# Mutating a minibinder against Endonuclease III

The binder covered a surface of loops and helices on Endonuclease III, a DNA repair enzyme, here from Bacillota. This surface mixed exposed backbone and nonpolar side chains with many lysines and arginines.

Target sequence: MRVTKKIKAEQLRRLSIAYAGEGTMLKYTSPFTLLVAVILSAQCTDKRVNIITDRIFPRLDTPEKMGALTQAELEREIHDCGLYKSKAKNLLGMCHMLSEEYDGKVPEDFDKLVKLPGVGRKTANVVRSVVWGYPAIAVDTHVFRVANRLKLATGTTPLEVEEGLQKAIPKKDWSAAHHWLIWHGRRVCHARKPDCETCILQDVCPSCTVSVPPWKG

Starting binder, 66 residues: EPIKLTEKELKEFLEDMEEMLDNLPDMGKSELRKIEKEIQEDFEGYANPVIKEMFEKILAKIRALL

Predicted complex (target, then binder):
């Protein structure tokens, strides 16, 4: 199946309806607490992250407060988060850099954000979009998989897929489309055994595993 | 000093790690190398041996993808 501009527009139209109003479930009160929550959310559900941050943010809501902890102390605070040693190391490094180089404030600039320990392109795009309203379409594993399977945007790297999504999606919709693609990947288009039988995109998806596509029959 | 998770925490941890395992084929090589290092750093951090077994499974799959 060839995925034309018309087919991409129909894919996006259906996604926009199915996932209308869906956004991040992560709780935060500031750019710093959002950044912490996003770092913790790597390989961890939003529900688990919110349990952790409800517990720690009353005491550890600034770089100075969190950065005053030892590695062992922060590990204990986030012990129920997967990869907690690595996350604690990144969080402390980030807190120290924010305190030392940015007067305790999360920088708005993309290039400064990605230099923070534990902050890659995806995290920087999410924080900039949520905090300052920059139109951004972050590419995590779900977005990467779904975009490639739909042929909405194709690539072997997250950057290639991001650039392709930026071309295929109107800029005003980038932040919303990020969430549509994430939720579709989580709920329907799984890495293993995608639920193509219930997928709203069956007849506009070149990767559909159920029956002969409508354009052939 | 190894972390001892509650039964509920362990169940949710293993579910998160299974989701990671399923997503590994969709990751780029630089991200796979980063996760490999992070798991190696955390490898001895938990008391329950089921977590080490899960980490070994994830590491084996990462190495096969690299």

All structures and binding effects here were computed, and only experiments could confirm them. Each trial was compared with the parent sequence, the best design up to that point.

## 1. M20Q

Met20, in the binder's first helix, rested against target Gln43. Glutamine was predicted to be damaging. The variant could not be placed reliably on the target, so its contacts offered no explanation.

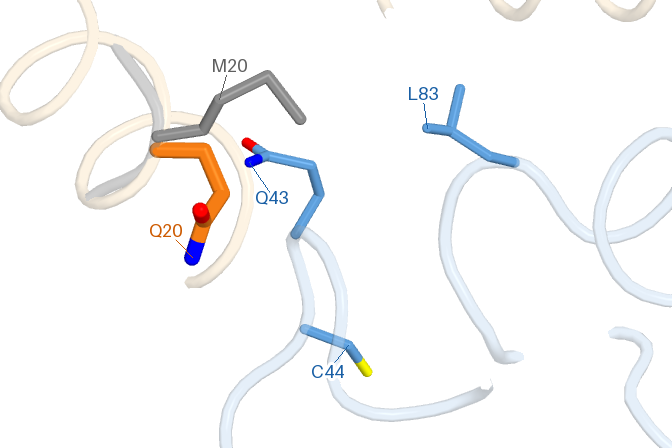
M20Q near target Gln43, Cys44 and Leu83, with the old side chain gray, the new one orange and target residues blue. Only one of the repeated predictions is pictured each time, with dashes for its possible hydrogen bonds; the discussion ignores those that don't recur across predictions.

## 2. E41M

Glu41, in the binder's second helix, only grazed target Lys85 and Ser86. Methionine was predicted to stabilize the complex and entered the parent sequence. Met41 packed against both residues and target Lys89, perhaps because a flexible, nonpolar chain suits the hydrocarbon stems of lysines.

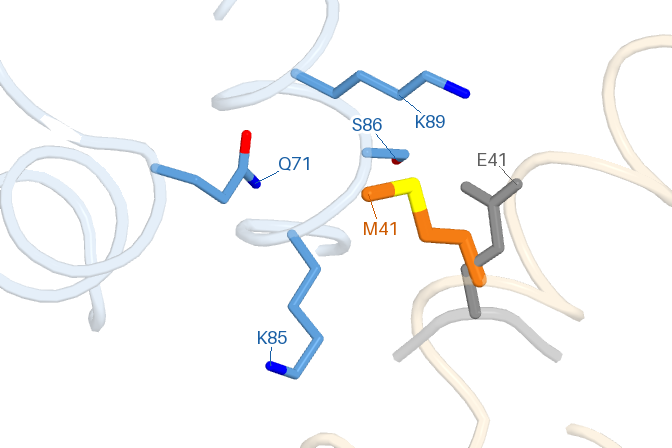
E41M beside target Lys85, Ser86 and Lys89.

## 3. I3F and D26F

Both mutations fell in binder loops, where Ile3 touched target His79 and Tyr84, and Asp26 touched target Phe144. The pair was predicted to be advantageous and was carried forward. Both rings kept those contacts, with Phe3 adding target Glu75 and Arg76, and Phe26 adding target Arg145 and Ala191. Broader packing probably helped, although this trial could not apportion the credit.

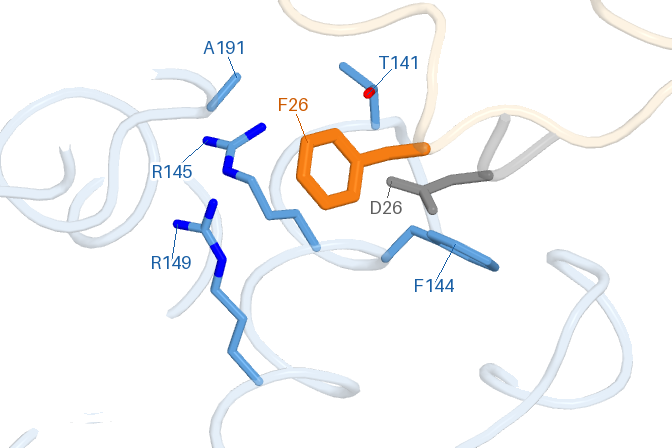
D26F beside target Phe144, Arg145 and Ala191.

## 4. F55Y

Phe55, in the binder's third helix, lay against target Leu83. Predicted to be advantageous, tyrosine joined the parent sequence. Tyr55 itself made no lasting target contact, but binder Asp42 and Tyr46 gained hydrogen bonds to the backbone of target Leu83 and His79, respectively. Other contacts were lost, and the benefit may have been indirect.

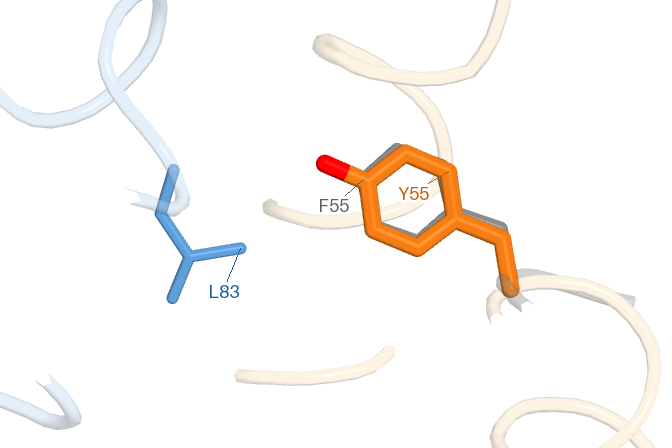
F55Y near target Leu83.

## 5. D42N

Asp42, in the binder's second helix, hydrogen-bonded to the backbone of target Leu83, Tyr84 and Lys85. Its neutral counterpart was predicted to destabilize the complex. Asn42 traded the Leu83 bond for one to target Ser86. A carboxylate accepts hydrogen bonds through both oxygens, which probably suited this run of backbone better.

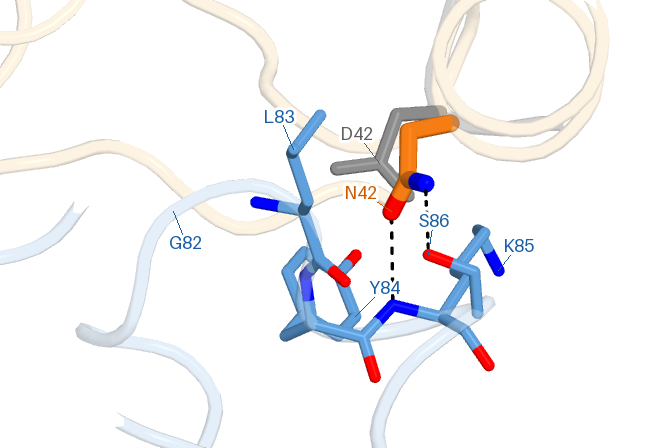
D42N along target Gly82 to Ser86.

## 6. Y46I

Binder loop residue Tyr46 leaned on target Tyr84 and hydrogen-bonded to the backbone of target His79 and Cys81. The mutation was predicted to be severely damaging. Ile46 held no persistent contact, and binder Gly45 lost its backbone bond to Tyr84. Isoleucine apparently lacked the reach and the hydroxyl this site favored.

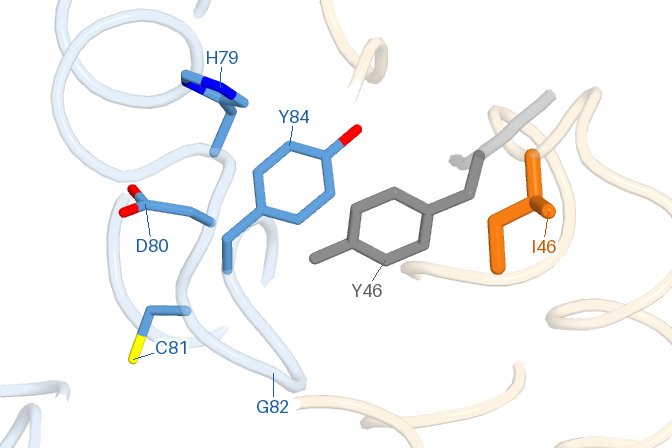
Y46I near target His79, Cys81 and Tyr84.

## 7. E19D

From the binder's first helix, Glu19 hydrogen-bonded to target His142. Shortening it was predicted to be tolerated, with no gain, and the parent sequence stayed. Asp19 only brushed His142, while binder Glu12 gained a salt bridge to target Lys47. The lost bond may have been minor, or offset.

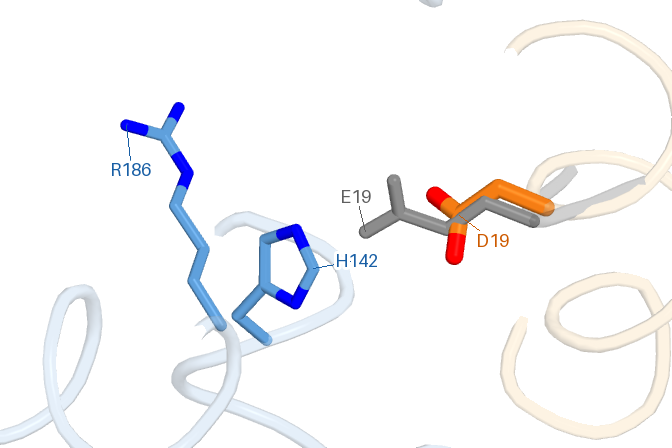
E19D near target His142 and Arg186.

## 8. I39R

Ile39, in the binder's second helix, made marginal contact with target Leu83. Arginine was predicted to destabilize the complex greatly. Arg39 packed against Leu83 and hydrogen-bonded to target Gln43, but binder Leu5 and Glu12 lost their respective contacts with target Asp80 and Arg48. Accommodating the long, charged chain may have shifted the binder.

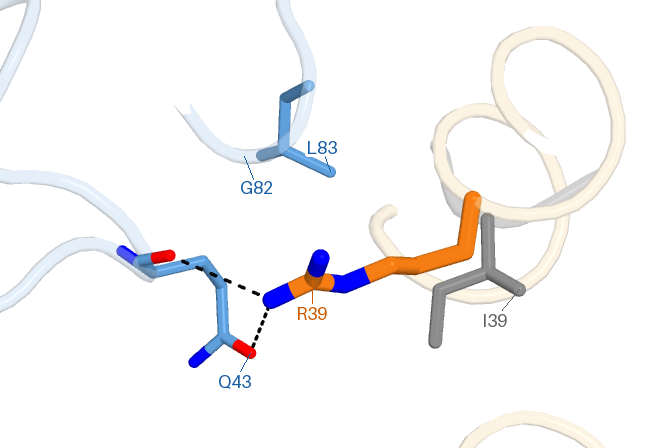
I39R near target Gln43, Gly82 and Leu83.

## 9. D16Q and D42N

Asp16, in the binder's first helix, skimmed target Gln43, Cys44 and Thr45, while binder Asp42 held the target backbone from Leu83 to Lys85. Together the mutations were predicted to be strongly damaging. Gln16 settled against Cys44 and Thr45, but Asn42 again lost the Leu83 bond, and binder Glu19 and Tyr46 lost their hydrogen bonds to the target. D42N alone had been milder, suggesting that D16Q added harm in this pairing.

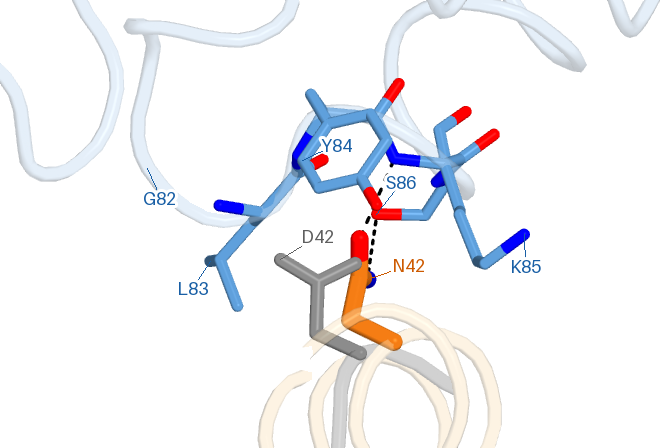
D42N beside target Leu83, Tyr84, Lys85 and Ser86.

## 10. L5F and E31Q

Leu5, in the binder's opening loop, contacted target Asp80, and Glu31, in its second helix, lightly touched target Gln43. A large destabilization was predicted. Phe5 still met Asp80 and Gln31 stayed peripheral, but binder Gly45 and Tyr46 lost bonds to target Tyr84 and Cys81, respectively. That disturbance could explain the result, though neither mutation was tested alone.

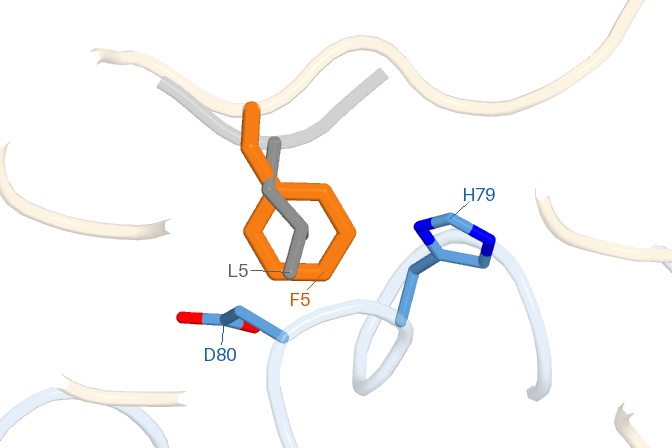
L5F near target His79 and Asp80.

## 11. M27H

Met27, in a binder loop, sat against target Thr141. The switch to histidine was predicted to be damaging. His27 scarcely reached Thr141, and although binder Asn23 gained a hydrogen bond there, this apparently did not replace methionine's packing.

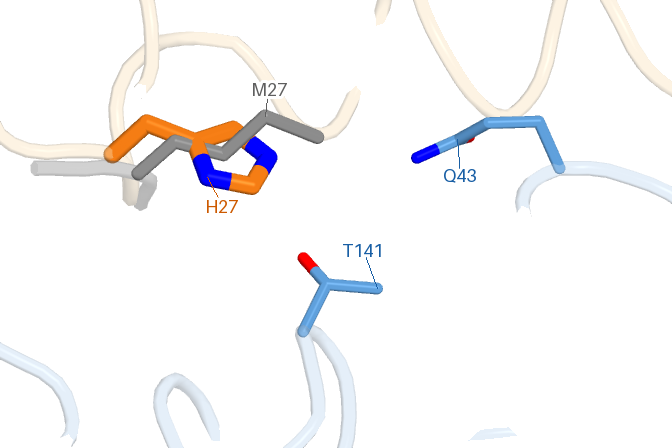
M27H near target Gln43 and Thr141.

## 12. F3E

Binder Phe3 spread across target Glu75, Arg76, His79 and Tyr84. Glutamate here was predicted to destabilize the complex sharply. Glu3 retained only His79, and binder Tyr46 lost its bond to target Cys81. Lost nonpolar packing and a negative charge near Glu75 were plausible causes.

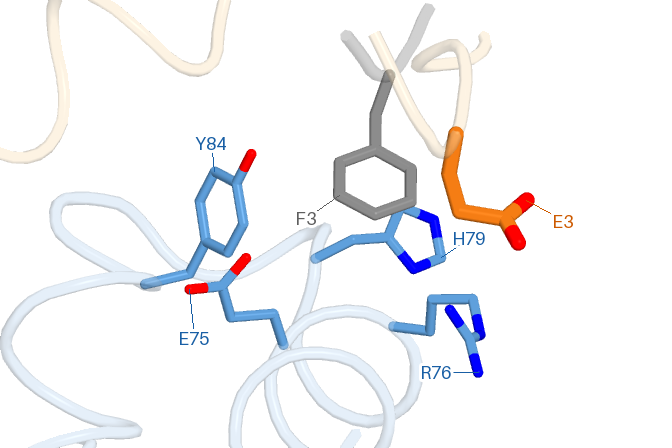
F3E beside target Glu75, Arg76, His79 and Tyr84.

## 13. E1Y and Y46E

The binder's terminal Glu1 had no regular target partner, whereas its Tyr46 engaged target His79, Cys81 and Tyr84. This combination was predicted to be highly damaging. Tyr1 found no partner either, Glu46 only grazed target Tyr84 and Lys85, and binder Gly45 lost its bond to Tyr84. The resemblance to Y46I pointed to the loss of Tyr46, without excluding an effect of E1Y.

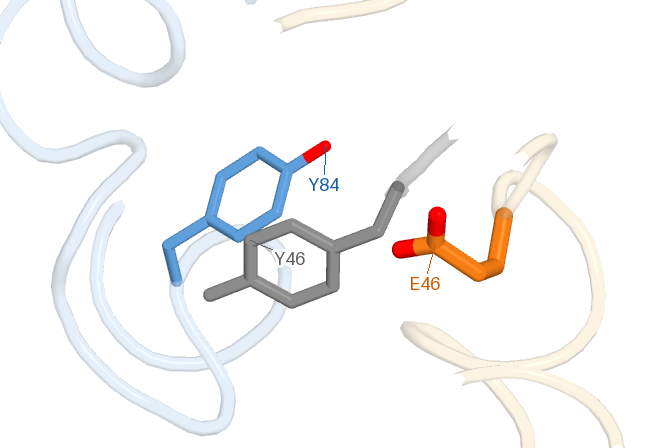
Y46E near target Tyr84, with the old binder laid onto the new pose.

## 14. M41F

In the parent sequence, Met41 lay along target Lys85 and Ser86. Phenylalanine was predicted to be very damaging. Phe41 touched both and target Lys89, yet binder Asp42 and Tyr46 lost their respective bonds to target Leu83 and His79 as new bonds formed at Ser86. The rigid ring may have pushed the helix into a poorer position than flexible methionine allowed.

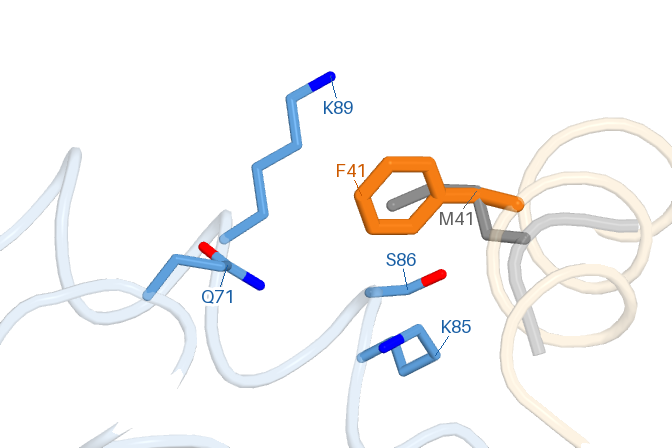
M41F beside target Lys85, Ser86 and Lys89.

## 15. F26L

Binder Phe26 covered target Phe144, Arg145 and Ala191. With leucine, the complex was predicted to be destabilized. Leu26 kept Phe144 and Arg145 but missed Ala191, suggesting that the ring's reach mattered beyond its hydrophobicity.

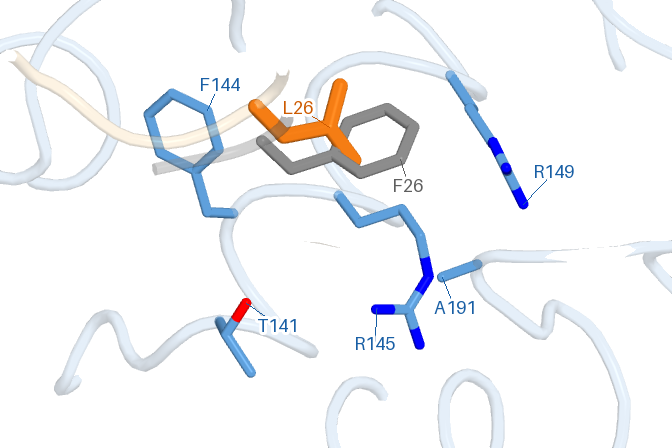
F26L beside target Phe144, Arg145 and Ala191.

## 16. L5H and D42L

Binder Leu5 touched target Asp80, and binder Asp42 bonded to the target backbone from Leu83 to Lys85. Replacing both was predicted to be severely damaging. No reliable arrangement of the complex emerged. Leucine's side chain cannot form aspartate's hydrogen bonds, a plausible cause, but L5H may also have contributed.

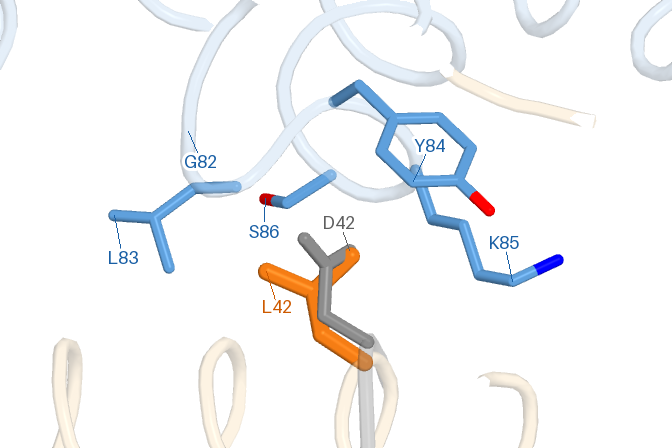
D42L near target Gly82 to Ser86, with the variant laid onto the earlier design's pose.

## 17. F3I

Binder Phe3, in contact with target Glu75, Arg76, His79 and Tyr84, was returned to isoleucine. The reversion was predicted to be tolerated, making little difference, and the parent sequence kept Phe3. Ile3 touched only His79 and Tyr84, so covering these seemed sufficient. By inference, D26F supplied most of the gain in trial 3.

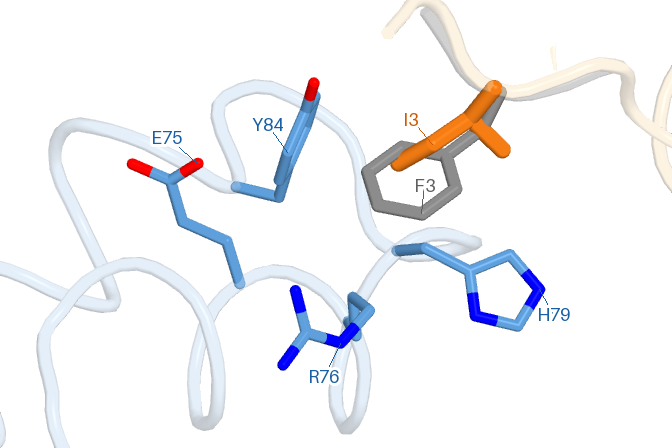
F3I beside target Glu75, Arg76, His79 and Tyr84.

## The final design and what the target favored

The best design, reached in trial 4, carried I3F, D26F, E41M and F55Y. Together these were predicted to stabilize the complex greatly relative to the start, and the interface was modelled with confidence.

Final sequence: EPFKLTEKELKEFLEDMEEMLDNLPFMGKSELRKIEKEIQMDFEGYANPVIKEMYEKILAKIRALL

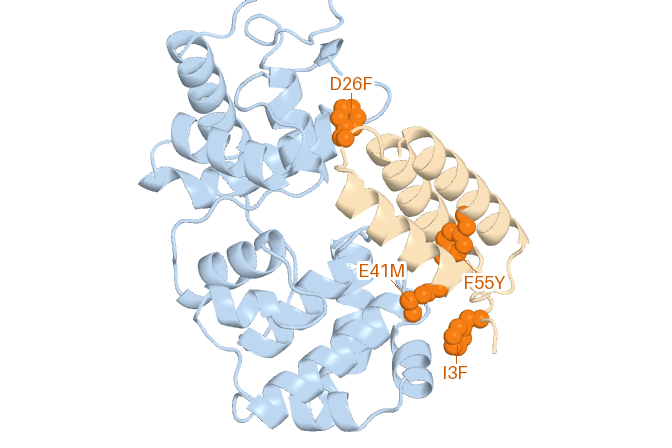
The final complex, with the target pale blue, the binder pale orange and side chains that differ from the start as orange spheres.

The predictions favored a binder that gripped the target from His79 to Lys85, with aspartate at binder position 42 and tyrosine at 46 hydrogen-bonding to exposed backbone. Around these, they favored a nonpolar residue at 3, either isoleucine or phenylalanine, and flexible methionine at 41. On the target patch formed by Thr141, Phe144, Arg145 and Ala191, they preferred phenylalanine at binder position 26 and methionine at 27. They also favored keeping binder Met20 and using tyrosine at 55, while either acidic residue served at 19.

The predictions argued against neutralizing binder Asp42 or replacing Tyr46, and against glutamate at 3, arginine at 39 or phenylalanine at 41. Extra local contacts were no guarantee of better predicted binding when they came at the expense of existing ones elsewhere.